User: What is the target, and where does the binder sit on it?

Model: It is a TonB C-terminal domain-containing protein from Burkholderiales. The site combines a face of beta strands with neighboring loops, offering both nonpolar side chains and charged ones, notably arginines.

User: Here is the target sequence: MPSAGPASTAPATDGSTAPAAAAPPARIDLPSASAAYLSNPPPPYPPLSRRLGEQGKVVVRVRIEADGTASAAEVRTSSGFERLDQAALQTVLRWKYVPGKRNGVPEAMWYLIPIQFVLE

And here is the starting 70-residue minibinder: SFADEVRALFLRLKRAGMTSSRAIMRELTEFFNEKIATKSQEEQDRLREILFEVLVEFHFKYGLNPQDAQ

How do they meet?

Model: The binder's second helix runs beside the target's Ala26 to Ile28. Its third helix reaches from the target's Arg102 across the strands carrying Val59, Leu112 and Pro114, and its tail lies near the target's Ser32 to Ser34. All structures and binding effects here are computed predictions, not measurements.

User: Taking that as the baseline, what does changing the binder's glutamine 41 to glutamate do?

Model: It is expected to enhance affinity, and this design becomes the baseline. Both side chains rest against the target's Arg102. A negative charge might suit that neighbor, but no salt bridge appears, so the cause is uncertain. Elsewhere, binder Arg48 gains a hydrogen bond to the backbone of target Trp110.

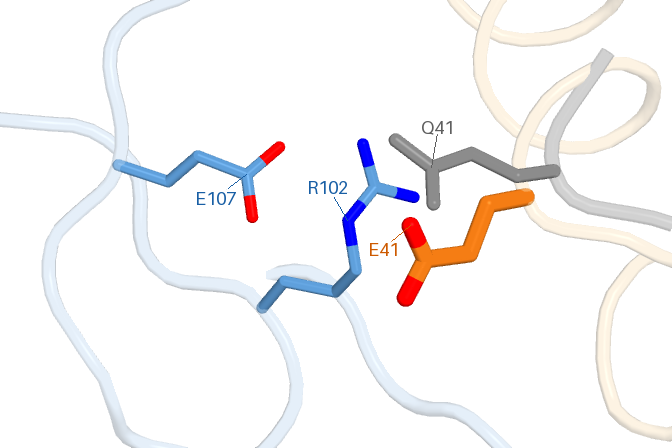
Glutamine 41 to glutamate near the target's Arg102 and Glu107, with the old side chain gray, the new orange and target residues blue. Dashes in these pictures mark polar contacts in a single prediction; only those that persist from model to model count as bonds in the text.

User: What about phenylalanine 60 to histidine with glutamine 67 to phenylalanine?

Model: That is a far poorer predicted binder. His60 hydrogen-bonds to the target's Lys57 but gives up the phenyl ring's contacts with Val59 and Pro114. Phe67 lies against target residues including Tyr111 and Ile113, while losing a backbone hydrogen bond to Ser32. Lost nonpolar packing at 60 may matter, though either replacement could be responsible.

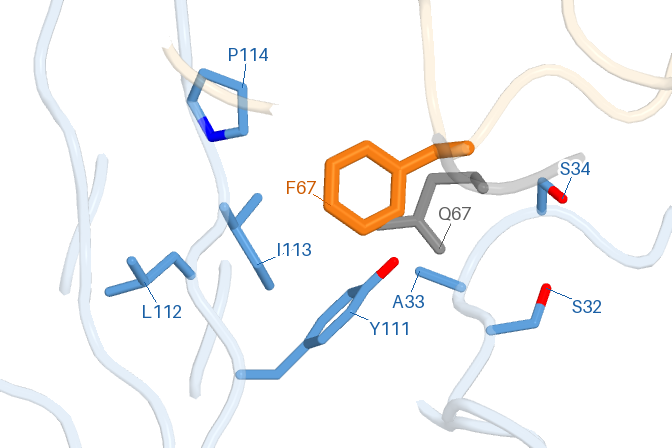
Glutamine 67 to phenylalanine, with the target's Ser32 to Ser34 and Tyr111 to Pro114.

User: And asparagine 33 to phenylalanine plus alanine 37 to arginine?

Model: Predicted affinity drops sharply. Asn33 hydrogen-bonds to the backbone of the target's Ile28, which a phenyl ring cannot do. Ala37 makes a backbone-to-backbone hydrogen bond with the target's Ala26, whereas Arg37 only grazes that residue.

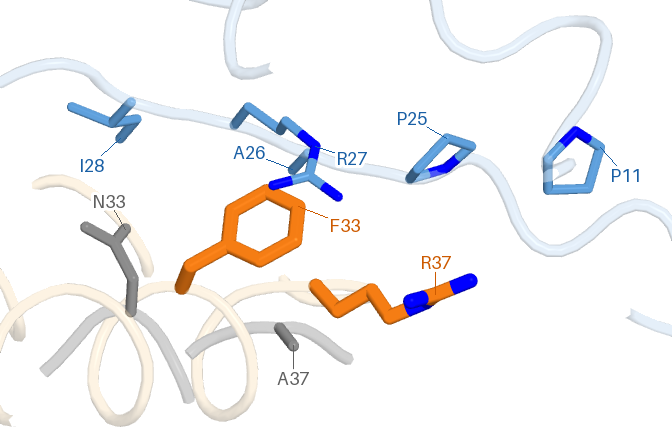
Asparagine 33 to phenylalanine and alanine 37 to arginine, beside the target's Pro25 to Ile28.

User: Suppose it is asparagine 33 to glutamate and alanine 37 to leucine.

Model: This pair is also expected to reduce affinity greatly. Glu33 keeps the bond to the target's Ile28, but Leu37 loses the one to Ala26, and binder Arg48 and Gln67 each lose a hydrogen bond. Both pairs enlarge residue 37, suggesting that bulk there disrupts the close backbone approach, although neither isolates it.

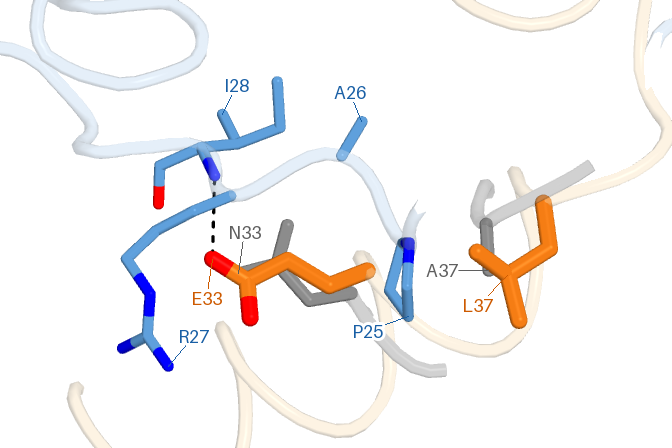
Asparagine 33 to glutamate and alanine 37 to leucine, beside the target's Pro25 to Ile28.

User: How does methionine 25 to glutamine fare?

Model: It gives a poorer predicted binder. Met25, in the second helix, only brushes the target's Leu30, and Gln25 makes no lasting contact. So small a difference does not readily explain the result.

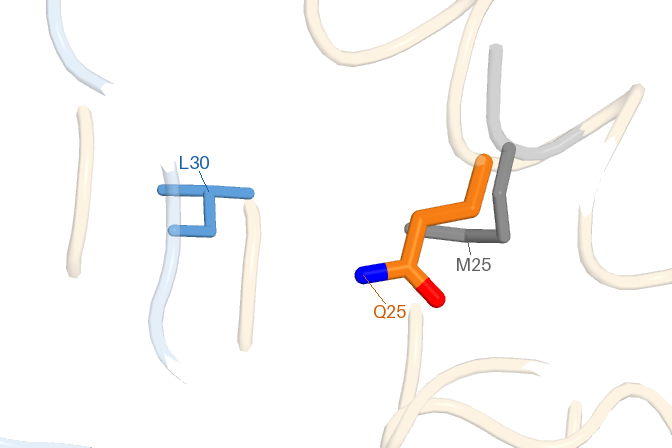
Methionine 25 to glutamine, with the target's Leu30.

User: What of phenylalanine 52 to tryptophan together with glutamine 70 to serine?

Model: Expected affinity is about unchanged, so the baseline stays. Trp52, in the third helix, meets the same target residues as phenylalanine: Leu30, Tyr111 and Leu112. The larger ring finds no new partner, and neither residue at 70 holds a steady contact.

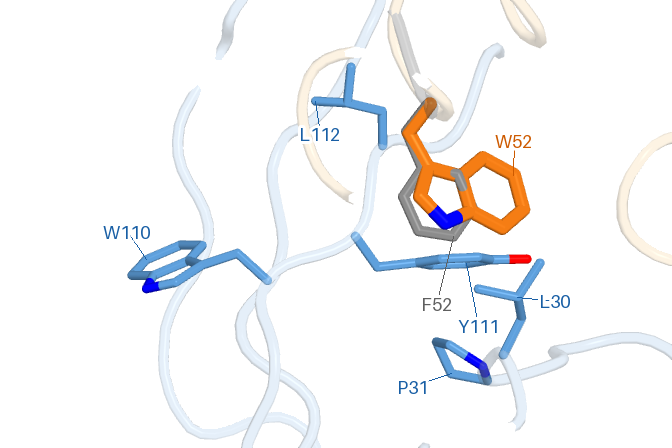
Phenylalanine 52 to tryptophan, with the target's Leu30, Pro31 and Trp110 to Leu112.

User: What happens with alanine 69 to phenylalanine?

Model: The design is a comparable predicted binder and is not kept. In the tail, Ala69 rests on the target's Leu30, while Phe69 merely skims Ser34 and Tyr111, apparently without finding a pocket.

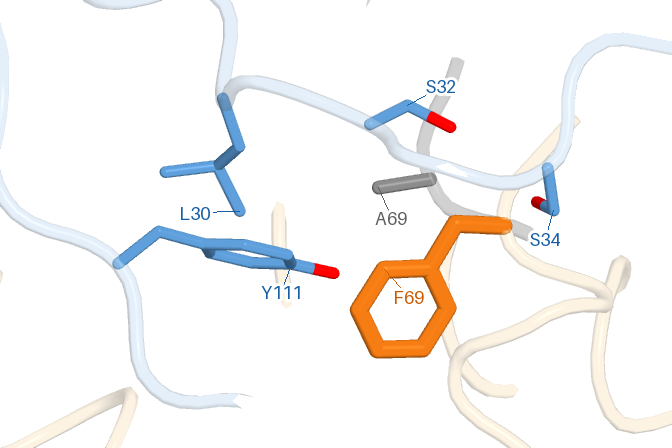
Alanine 69 to phenylalanine, with the target's Leu30, Ser32, Ser34 and Tyr111.

User: And glutamate 49 to aspartate?

Model: Little change in affinity is expected, and Glu49 stays. It forms salt bridges from the third helix to the target's Arg61 and Arg76, both of which the shorter aspartate loses. Those bridges seem to contribute little, perhaps because water competes for the charges.

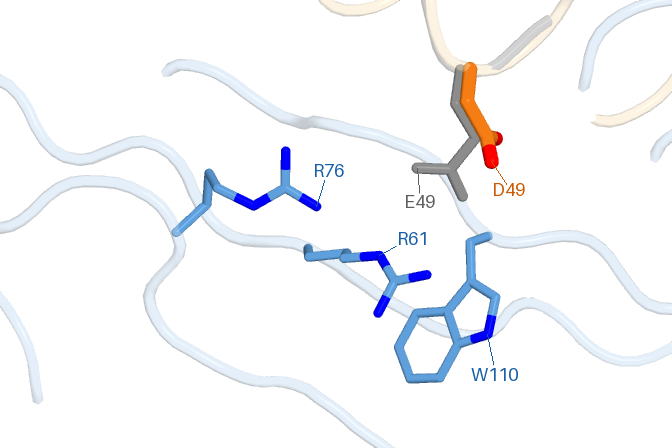
Glutamate 49 to aspartate, with the target's Arg61, Arg76 and Trp110.

User: What does glutamate 53 to histidine do?

Model: This replacement is expected to reduce affinity. Glu53 forms a salt bridge with the target's Arg76 and touches Leu112, whereas histidine offers only a hydrogen bond to Arg76. The lost charge pairing, the lost packing or both could account for it.

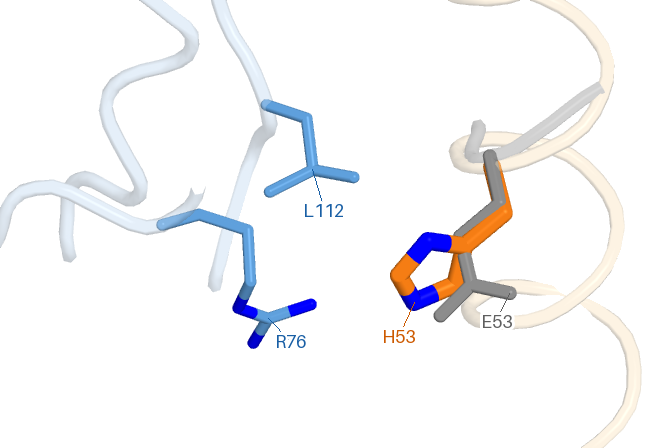
Glutamate 53 to histidine, with the target's Arg76 and Leu112.

User: How about phenylalanine 52 to glutamine?

Model: The result is a better predicted binder, which becomes the baseline. Gln52 stays against the target's Tyr111 and Leu112 but lets go of Leu30. The contacts alone do not explain the gain; a slimmer, flexible side chain may fit beside this strand more easily than a ring.

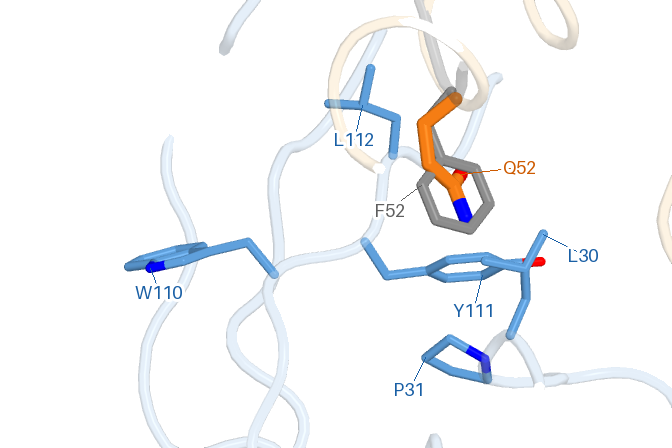
Phenylalanine 52 to glutamine, with the target's Leu30, Pro31 and Trp110 to Leu112.

User: On this baseline, what does alanine 69 to phenylalanine give?

Model: Again, predicted affinity hardly moves. Ala69 now has no steady partner, and the ring only glances off the target's Leu30. Alanine stays.

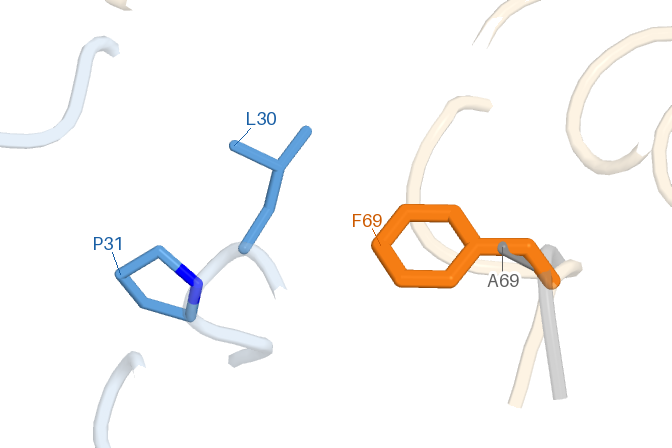
Alanine 69 to phenylalanine, with the target's Leu30 and Pro31.

User: And valine 56 to aspartate?

Model: A large reduction in affinity is expected. Val56 nestles against the target's Val59, Leu112 and Pro114, while aspartate keeps just a faint touch on Val59. Binder Glu53 and Phe60 lose contacts too. This nonpolar patch probably resists a charge, which is costly to remove from water.

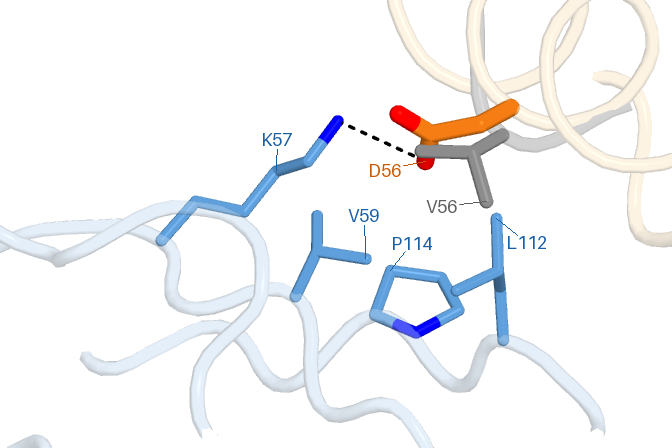
Valine 56 to aspartate, with the target's Lys57, Val59, Leu112 and Pro114.

User: What about threonine 29 to methionine with arginine 48 to lysine?

Model: Together they are expected to enhance affinity, and both enter the baseline. Met29 reaches the target's Leu30, where threonine has no steady contact, and binder Gln52 now touches Leu30 too. Lys48 retains arginine's contacts with the target's Ile28, Leu30 and Met109, but loses the Trp110 backbone bond and sits near the like-charged Arg102. Fuller burial of Leu30 is a plausible reason, though the two replacements cannot be separated.

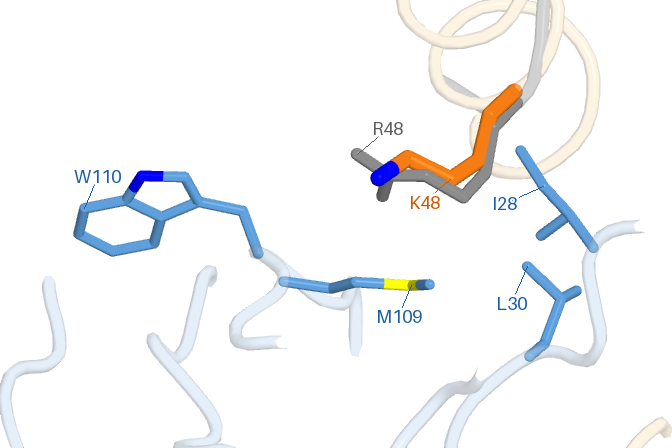
Arginine 48 to lysine, with the target's Ile28, Leu30, Met109 and Trp110.

User: How does glutamine 52 to methionine compare?

Model: It is an equivalent predicted binder, so glutamine remains. In this baseline, Gln52 hydrogen-bonds to the backbone of the target's Trp110 and Leu112. Methionine lies along the same strand without those bonds, which suggests that a flexible, unbranched shape matters more than polarity.

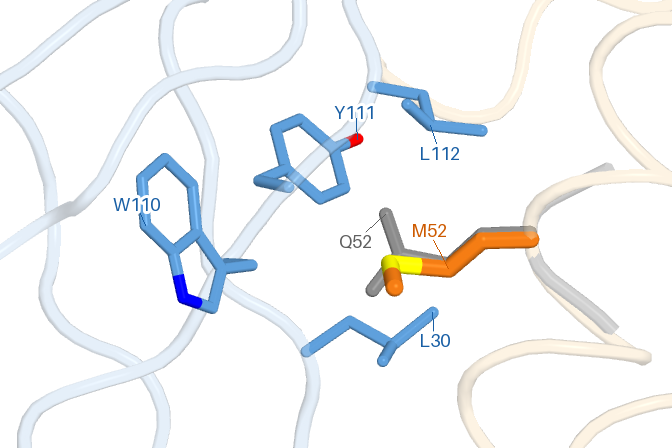
Glutamine 52 to methionine, with the target's Leu30 and Trp110 to Leu112.

User: What if we revert glutamate 41 to glutamine?

Model: Expected affinity stays about level, and Glu41 is retained. Either residue leans on the target's Arg102. The earlier advantage of glutamate may therefore depend on its surroundings, rather than on charge alone.

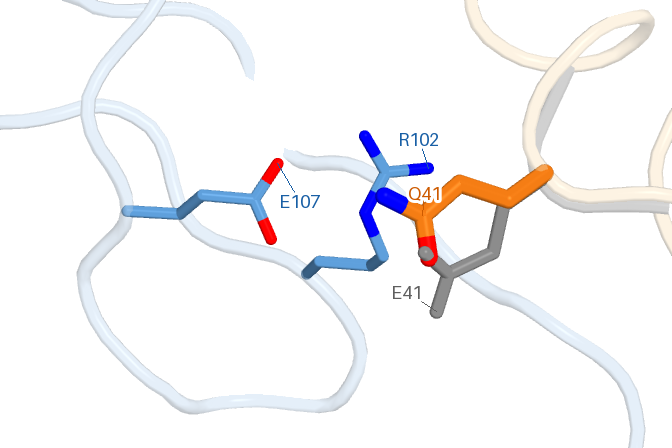
Glutamate 41 to glutamine, with the target's Arg102 and Glu107.

User: And lysine 48 to asparagine plus glutamine 67 to proline?

Model: No clear shift in affinity is predicted, and the baseline holds. Asn48 only brushes the target's Ile28, Leu30 and Met109. Pro67 drops glutamine's hydrogen bonds to the target's Ser32, Ala33 and Tyr111, keeping a backbone bond to Ser34. Removing a positive charge near the target's Arg102, or binder Glu49 regaining its bridge to Arg76, might offset these losses.

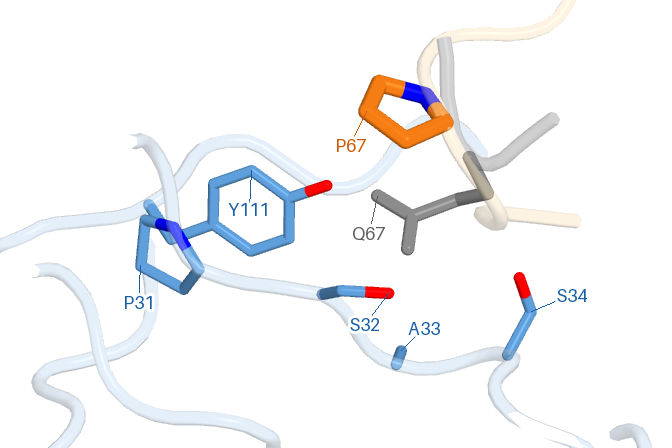
Glutamine 67 to proline, with the target's Pro31 to Ser34 and Tyr111.

User: What does glutamate 41 to arginine do?

Model: This design is a similar predicted binder and is not adopted. Arg41 still touches the target's Arg102, now with like charge, but adds a salt bridge to Glu107. With both charges nearby on the target, this position appears to tolerate either sign.

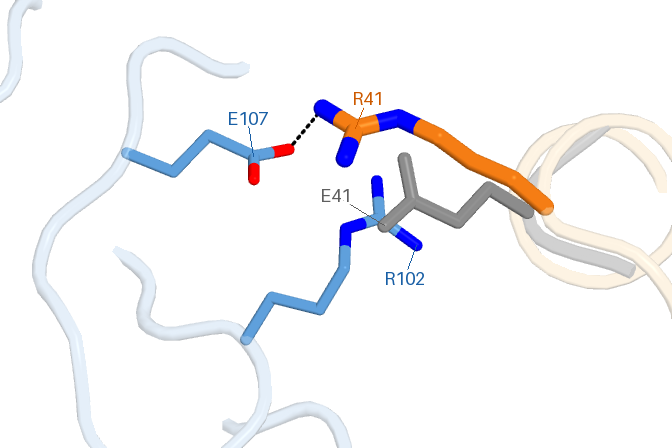
Glutamate 41 to arginine, with the target's Arg102 and Glu107.

User: How about phenylalanine 60 to arginine?

Model: Affinity is expected to fall. Phe60 covers the target's Lys57, Val59 and Pro114, while arginine just grazes Lys57. As in the histidine design, the nonpolar contacts vanish, supporting the inference that this spot prefers a hydrophobic side chain.

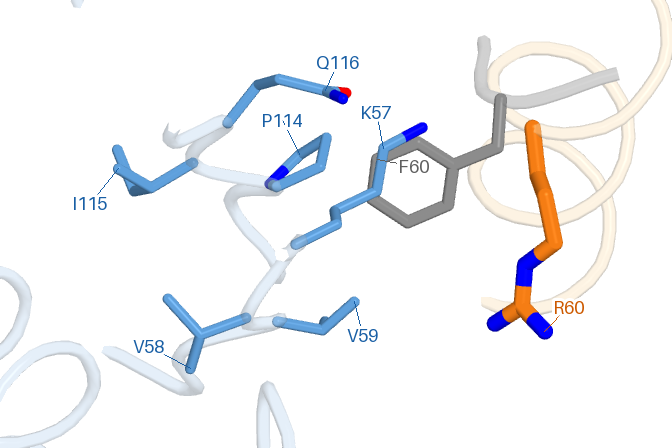
Phenylalanine 60 to arginine, with the target's Lys57 to Val59 and Pro114 to Gln116.

User: And glutamine 70 to asparagine?

Model: It leaves predicted affinity much the same and is not kept. The terminal glutamine only lightly touches the target's Leu30 and Ser32, so little is lost when asparagine makes no steady contact.

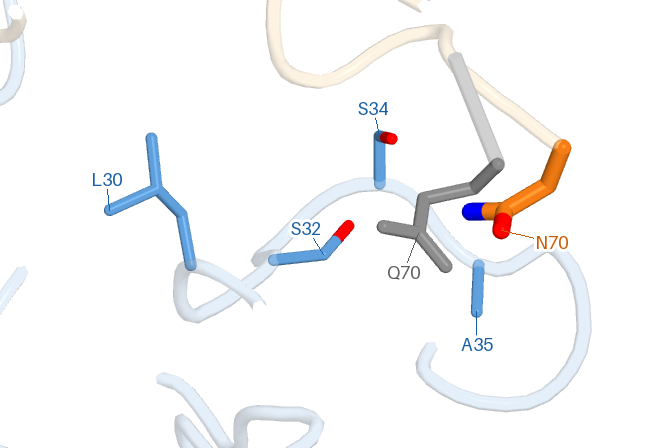
Glutamine 70 to asparagine, with the target's Leu30, Ser32, Ser34 and Ala35.

User: Which design is best overall?

Model: The one combining threonine 29 to methionine, glutamine 41 to glutamate, arginine 48 to lysine and phenylalanine 52 to glutamine. It is a far better predicted binder than the start, with a confidently modelled interface.

Its sequence is: SFADEVRALFLRLKRAGMTSSRAIMRELMEFFNEKIATKSEEEQDRLKEILQEVLVEFHFKYGLNPQDAQ

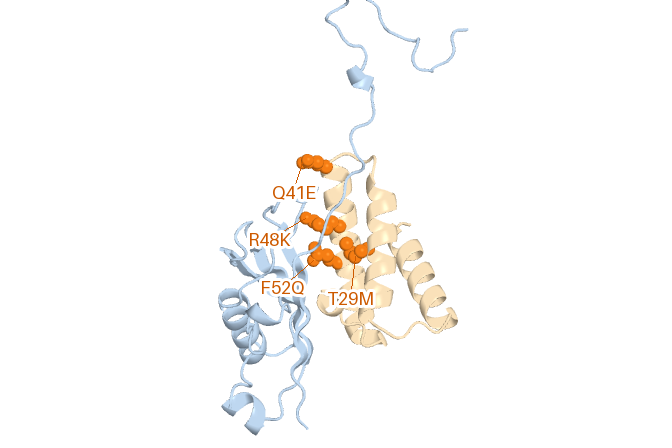
The final complex, with the target pale blue, the binder pale orange and side chains that differ from the start as orange spheres.

User: So what does this target want from a binder?

Model: The predictions favor nonpolar side chains, Val56 and Phe60, over the target's Val59 and Pro114, and glutamate at 53 facing its Arg76. At 52 they prefer flexible glutamine or methionine to an aromatic ring. In the second helix, they favor Met25, and Asn33 with a small Ala37 for bonding to the target's loop backbone. Met29 and Lys48, around the target's Leu30, are favored as a pair.

Binder positions 41, 49, 69 and 70 look tolerant of the replacements tried. The predictions argue against charge at 56 or 60, histidine at 53, and enlarging 33 and 37 together.